Interviewer: Which surface of the target does this minibinder cover?

Designer: The target is a DUF4318 domain-containing protein from the Terrabacteria group, and the binder covers strands rich in tyrosine and isoleucine, along with neighbouring loops. Every structure and binding change here is a computational prediction, not an observation.

Interviewer: The target sequence is: MTEPTYILIRESSNESGYTAHPFPTETSAYAAMDCMVESDTAAIETTYHLSPRVEQVSSYKTQLIFDTIIAESDMTVKITYSVYAIEK

The starting binder is: RGPPRISKVKVYSKKKDGKSYWELRLYNGDKELDQRFYFEDEKELDALVDFLEKQGIKVEVIKN

Modelled complex:
């Protein structure tokens, strides 16, 4: 009755929105993280014509980092993907 | 070792230069994790809070 649940939270530094997704296993959460990083990388390359940096902050946190111009200002954008285990 | 474990979150209502925002802090029991989340849109905060409650995480609203 105590199956742990995992959650993946995606946050962008230039947006106020978060997305969160539940997963039944640690492996499925990390697989989803890898898919999101890959998808977002491709979208950034298509949209901005640049290659973002991928930084493994830890085994459970990855950041995608790129520089661009938003509202006529130079900005560094970070997209952070984090996995957490739910303690019940 | 697996990912950080969370059992509880605390929500703080804050102001900076007259502008309201919210800070969400993550906990395992009484131990605060290093990650915090910030919201300028209460609707987005409410959505994440609702998601967390559905996963069984305790949500506490902290008054100042």
């Amino acid at each position: 009755m105590t199956e742990p649940t995992y959650i993946l939270i995606r946050e962008s530094s230039n947006e106020s929105g978060y997305t969160a997704h539940p997963f039944p296993t640690e492996t499925s959460a990390y697989a989803a993280m890898d898919c999101m990083v890959e998808s977002d990388t491709a979208a950034i390359e298509t949209t901005y014509h640049l290659s973002p940096r991928v930084e493994q902050v830890s085994s459970y946190k990855t950041q995608l980092i790129f520089d661009t111009i938003i509202a006529e200002s130079d900005m560094t954008v970070k997209i952070t993907y984090s996995v957490y285990a739910i303690e019940k | 070792r697996g990912p950080p474990r969370i059992s509880k979150v605390k929500v703080y209502s804050k102001k900076k230069d007259g502008k309201s925002y919210w800070e969400l802090r993550l906990y395992n029991g009484d131990k605060e994790l290093d990650q915090r989340f910030y919201f300028e849109d209460e609707k987005e905060l409410d959505a994440l809070v609702d998601f967390l409650e559905k996963q069984g995480i305790k949500v506490e609203v902290i008054k100042n």

Each trial makes substitutions in the best binder so far, the reference, and residues are the binder's unless we assign them to the target. The first is L33E/Y38E/F39Q. L33 has no steady contact, while Y38's backbone and F39's ring meet target Y18. Is it harmful or helpful?

Designer: Neither, the prediction suggests, so the reference stays. E38 and Q39 hydrogen-bond to the backbone of target Y18, and E38's backbone also bonds to target E11. Losses elsewhere, including F51's contact with target A20 and H21, may offset that.

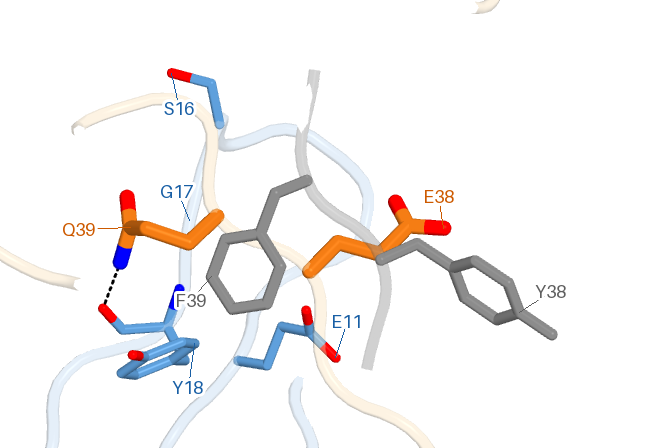
Y38E/F39Q near target E11, S16, G17 and Y18, with old side chains gray, new ones orange and target residues blue. Throughout, dashed lines are the polar contacts of just the one model drawn; the text follows the consensus of the predictions, so the two can differ.

Interviewer: G2 grazes target E26, and F37 rests against target I9 and Y18. Would G2M/F37I be expected to raise or lower binding?

Designer: Lower it, most likely. I37 keeps target I9 but loses target Y18, as does Y38's backbone, and R5's salt bridge to target E87 goes. Isoleucine may lack the reach, though its effect can't be separated from that of G2M.

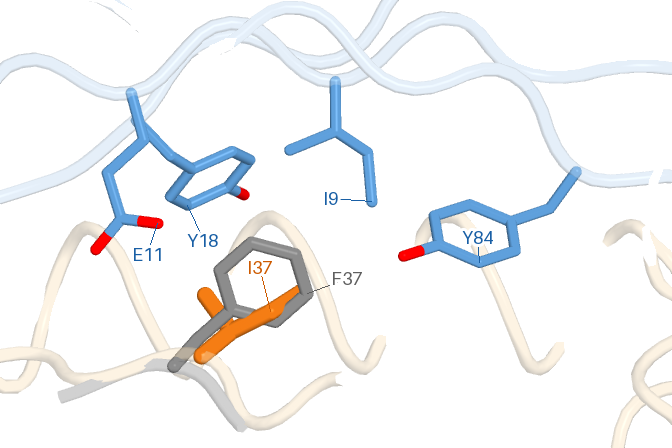
F37I with target I9, E11, Y18 and Y84.

Interviewer: Q55, in the helix, touches target I86. Would you keep Q55V or drop it?

Designer: Keep it; predicted binding improves, making this the reference. Valine holds target I86 and adds target P4. A small nonpolar side chain probably suits those hydrophobic neighbours better than a polar amide.

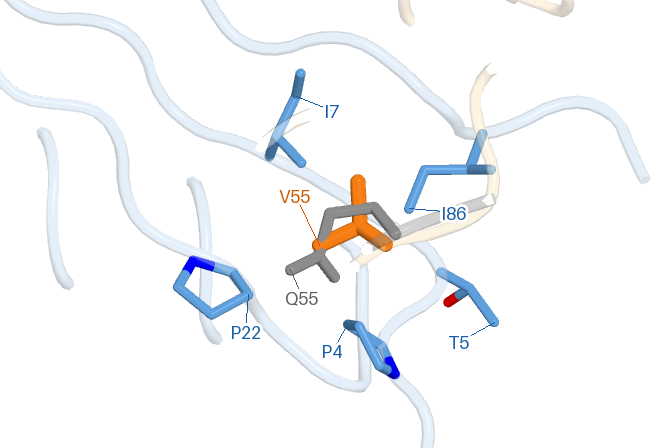
Q55V with target P4, I7, P22 and I86.

Interviewer: In the loops, N28 brushes target E87 and I57 leans on target I86. Is N28G/I57W an upgrade or a downgrade?

Designer: A large predicted downgrade. G28 has no steady contact, while W57 reaches target I7, Y84 and I86. More contact need not mean a better fit: tryptophan may crowd the interface, or glycine may loosen its loop.

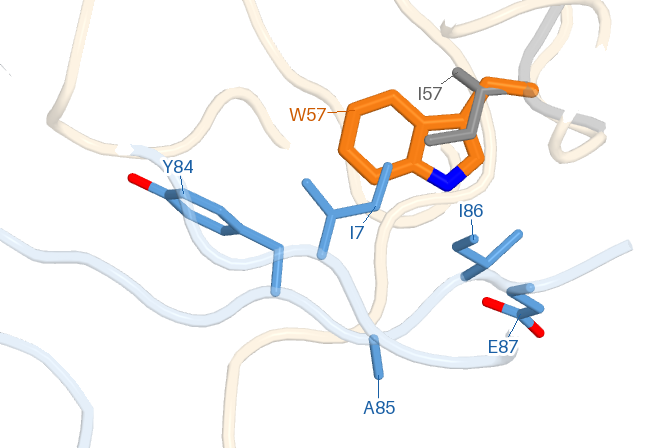
I57W with target I7, Y84 and I86.

Interviewer: P3 nestles among target Y6, E26, V83 and Y84, and V55 meets target P4 and I86. Where does P3R/V55L stand against the reference?

Designer: Far behind it, as computed. The binder can't be placed with confidence, so there are no new contacts to interpret. Losing proline's snug fit is a plausible cause, but leucine could contribute.

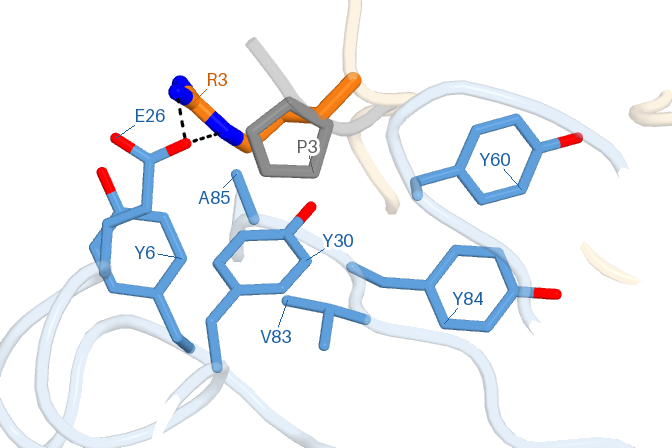
P3R with target Y6, E26, V83 and Y84.

Interviewer: The binder's P4 touches target Y60 and Y84 and pairs with the backbone of target A85, while F37 here touches target I9. How does P4E/F37I affect recognition?

Designer: Modelled recognition suffers badly. Both positions keep those partners, and E4 adds a backbone bond to target V83, but Q35 and E44 lose hydrogen bonds to target K61 and G17. Proline's rigidity may matter, although F37I has appeared in a losing trial before.

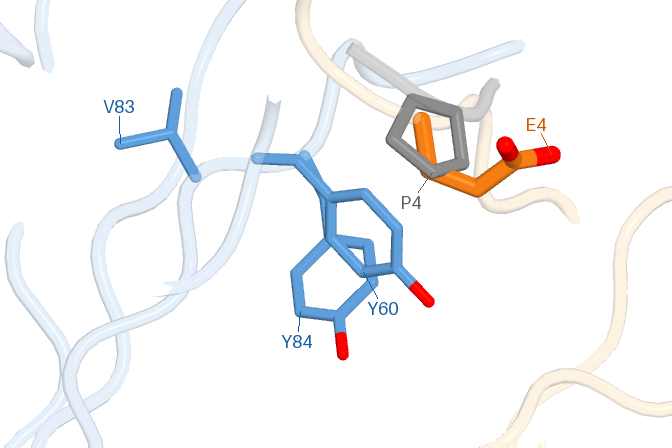
P4E with target Y60, V83 and Y84.

Interviewer: S7 touches target E87, E44 hydrogen-bonds to target S16 and G17, and F51 lies across target I7, A20, H21 and P22. Is S7K/E44P/F51M harmful or helpful?

Designer: Harmful, by the prediction. K7 still meets target E87, but R5's salt bridge disappears, P44 has no steady partner, and M51 retains only target P22. The helix seems to give up both a polar anchor and a broad aromatic one.

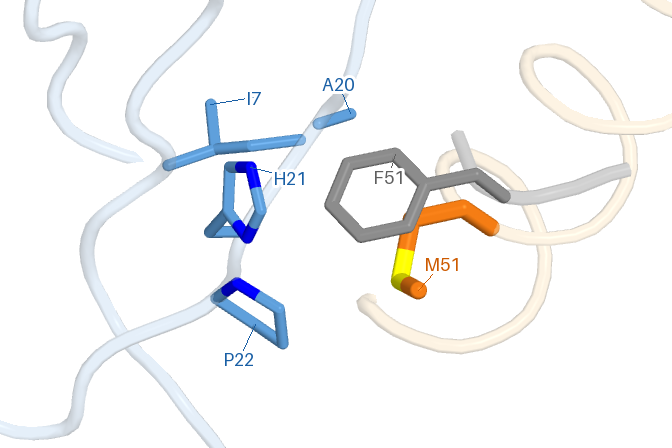
F51M with target I7, A20, H21 and P22.

Interviewer: L48, in the helix, only just reaches target A20. Should L48Y raise or lower binding?

Designer: It is expected to lower it sharply. Y48 settles against target Y18, which doesn't itself explain the drop. Perhaps a rigid ring with a hydroxyl fits poorly between helix and target.

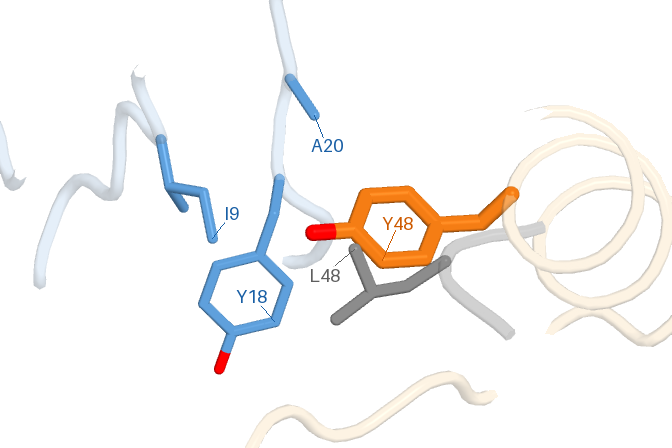
L48Y with target I9, Y18 and A20.

Interviewer: I6, in the first strand, touches target Y84 and pairs with the backbone of target A85 and E87. Q35, in a loop, hydrogen-bonds to target K61. Keep I6V/Q35D or drop it?

Designer: Keep it as the new reference; computed binding improves. V6 preserves those contacts, while D35 forms a salt bridge with target K61 and hydrogen bonds with target Y60 and Y84. A carboxylate seems well matched to that lysine and those tyrosines, though neither substitution is tested alone.

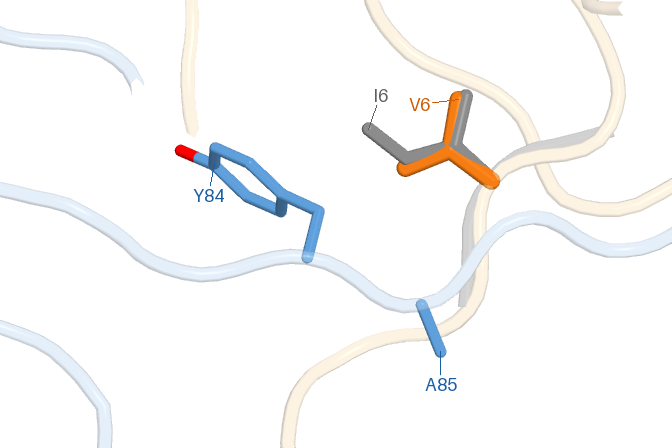
I6V with target Y84 and A85.

Interviewer: P3 still sits among target Y6, E26, V83 and Y84, and I57 against target I86. Is P3R/I57M an upgrade or a downgrade?

Designer: A steep downgrade, as modelled. R3 makes a salt bridge with target E26 but abandons proline's other partners, and M57 only skims target I7 and I86. Charge pairing, even with R1 now reaching target D34, apparently can't replace the nonpolar fit.

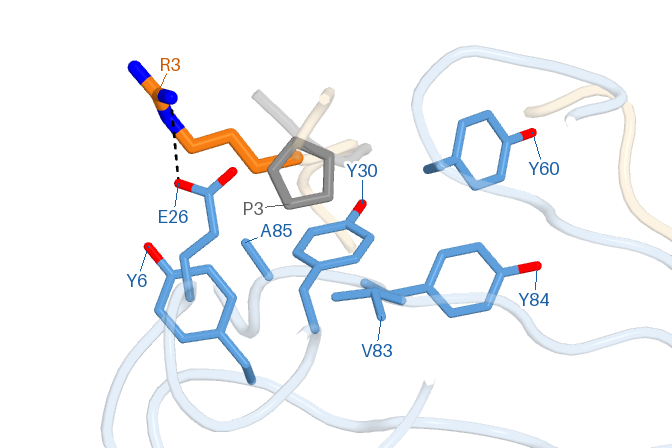
P3R with target Y6, E26, Y30 and Y84.

Interviewer: F39, in the third strand, lies against target Y18. Where does F39Y stand?

Designer: Behind the reference in predicted binding. Y39 keeps target Y18 and adds target G17, so the contacts offer no clear cause. The hydroxyl may shed water without gaining a hydrogen bond in return.

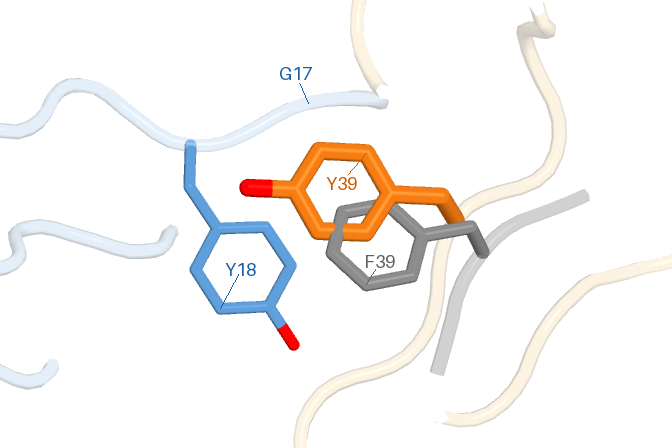
F39Y with target G17 and Y18.

Interviewer: F37 now touches target I9, Y18 and Y84, while L48 and L52 graze target A20 and I7 respectively. What does F37M/L48M/L52F do to recognition?

Designer: Predicted recognition improves, and this becomes the reference. M37 holds target I9 and Y18, M48 engages target Y18 and A20, and F52 meets target I9. Together they probably fill this hydrophobic face better, with methionine bending to fit at 48 where tyrosine may not.

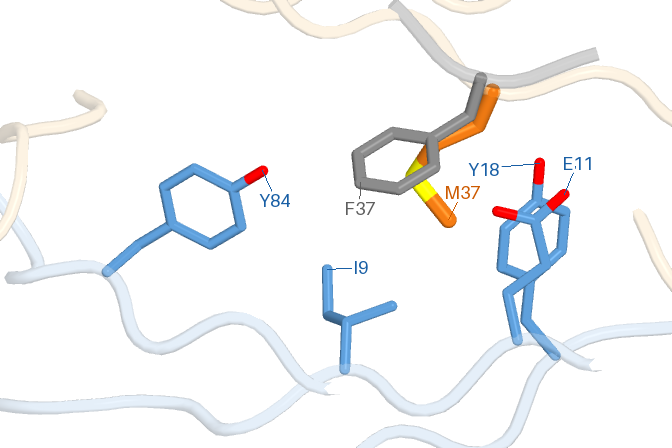
F37M with target I9, E11, Y18 and Y84.

Interviewer: P3 occupies its niche by target Y6 and Y84, R5 forms a salt bridge with target E87, and S7 touches that same glutamate. Is P3W/R5M/S7Y harmful or helpful?

Designer: Harmful, going by the computation. W3 finds no stable contact, and although M5 and Y7 touch target E87, the salt bridge is gone. Either loss could be responsible.

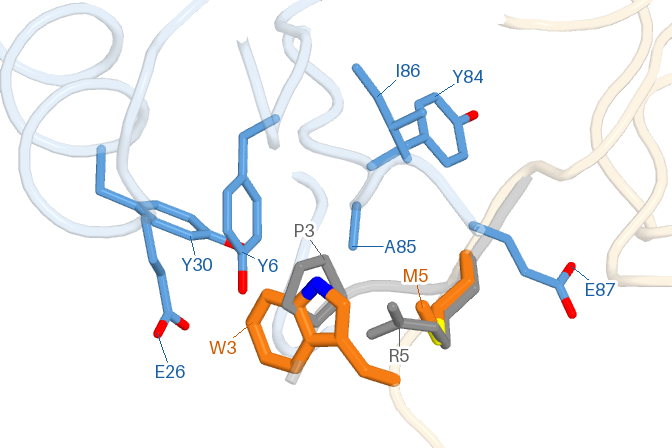
P3W/R5M with target Y6, E26, Y84, A85 and E87.

Interviewer: F39 still meets target Y18 in this reference. Would F39Y raise or lower binding here?

Designer: Lower it, the prediction again says. Y39 simply touches target Y18. A repeated loss with different neighbours suggests that the hydroxyl itself is unwelcome.

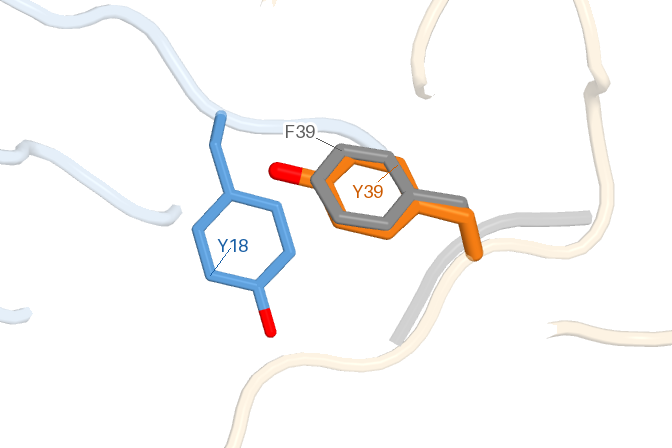
F39Y with target Y18.

Interviewer: L26, in the second strand, touches target Y84, while V49 in the helix has no steady partner. Keep L26M/V49A or drop it?

Designer: Either way; predicted binding hardly shifts, so the reference stands. M26 keeps target Y84 and A49 stays off the interface, which probably explains the tie.

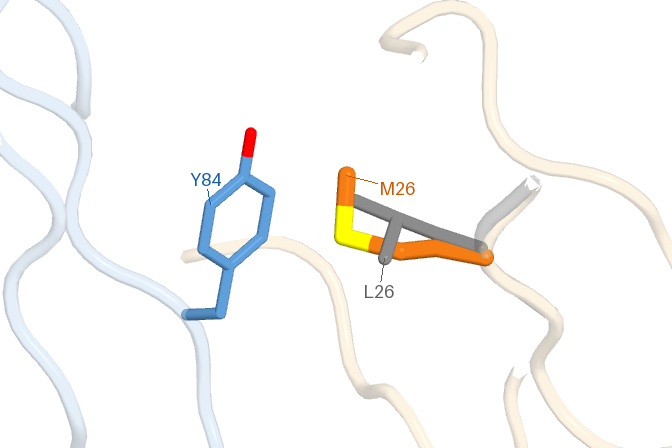
L26M with target Y84.

Interviewer: K19, also in the second strand, makes no lasting target contact. Is K19I an upgrade or a downgrade?

Designer: Neither; a sideways move in the modelling, and not carried forward. I19 makes none either, so its chemistry presumably matters little to the interface.

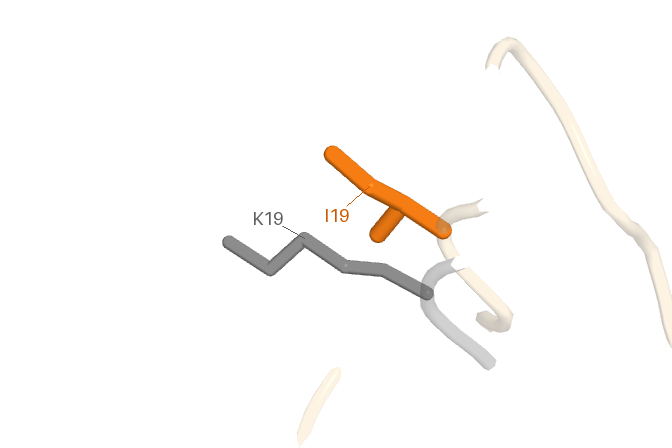
K19I, with no target residue close enough to draw.

Interviewer: With L26 against target Y84, where does L26M alone stand?

Designer: Level with the reference, as predicted, so leucine stays. Methionine meets the same ring, suggesting that either nonpolar side chain serves.

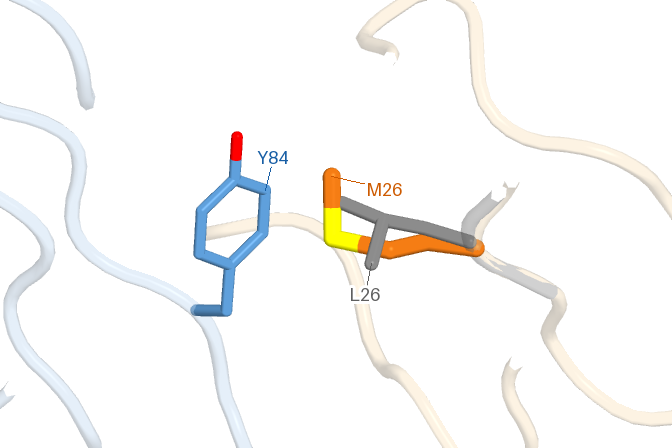
L26M beside target Y84.

Interviewer: L26 touches target Y84, D34 has no steady contact, and E44 hydrogen-bonds to target S16 and G17. How does L26M/D34E/E44D affect recognition?

Designer: Computed recognition looks essentially the same, and the reference holds. M26 and E34 behave like their predecessors. The shorter D44 touches target G17 without those hydrogen bonds, and F52 loses target I9, so these contacts may be dispensable here.

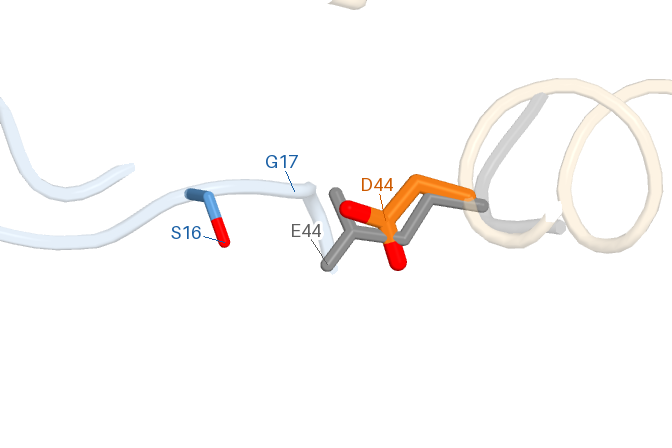
E44D with target S16 and G17.

Interviewer: D17 sits in a loop with no steady partner, L26 meets target Y84, and N28 brushes target E87. Is D17N/L26M/N28L harmful or helpful?

Designer: Neither, apparently; predicted binding is about level and the reference remains. N17 stays unengaged, M26 keeps target Y84, and L28 rests more fully on target E87. Leucine probably gains little beside a charged residue.

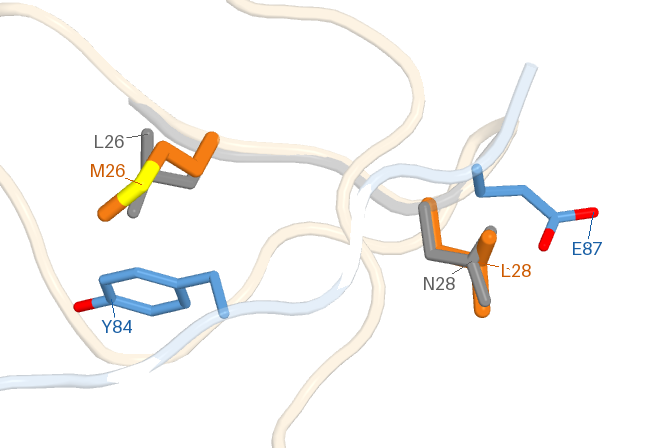
L26M/N28L with target Y84 and E87.

Interviewer: Which design is best overall?

Designer: The one carrying Q55V, I6V/Q35D and F37M/L48M/L52F. It is predicted to bind far better than the start, with a confidently modelled interface.

Its sequence is: RGPPRVSKVKVYSKKKDGKSYWELRLYNGDKELDDRMYFEDEKELDAMVDFFEKVGIKVEVIKN

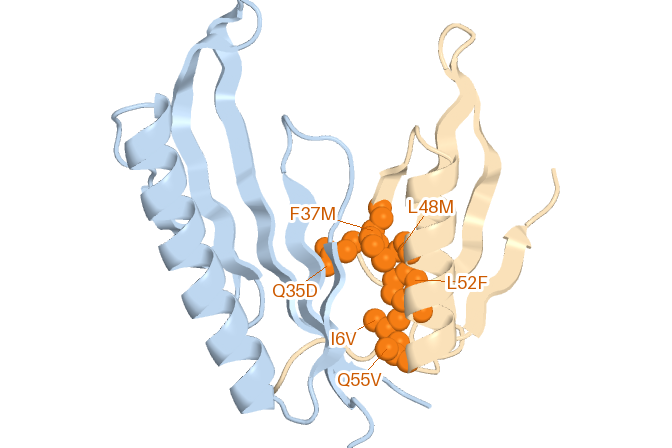
The whole final complex, with the target pale blue, the binder pale orange and side chains that differ from the start as orange spheres.

Interviewer: So what does this target want from a binder?

Designer: The predictions favor prolines at 3 and 4 beside target Y84, with the backbone at 4 and 6 pairing along target A85 and E87. They also favor complementary charges: arginine at 5 for target E87, and aspartate at 35 for target K61 and the nearby tyrosines.

Across target I7, I9, Y18 and A20, they favor a nonpolar surface, with flexible methionines at 37 and 48 and phenylalanines at 39, 51 and 52. Around target I86, they favor compact aliphatic residues, valine at 55 and isoleucine at 57. Position 26 accepts leucine or methionine, and 44 appears to accept either acid.

The clearest things to avoid are tyrosines at 39 and 48, each tested alone. Replacing either proline, or introducing isoleucine at 37, proline at 44, methionine at 51, or tryptophan or methionine at 57, also looks unfavorable, though that evidence comes only from combined substitutions.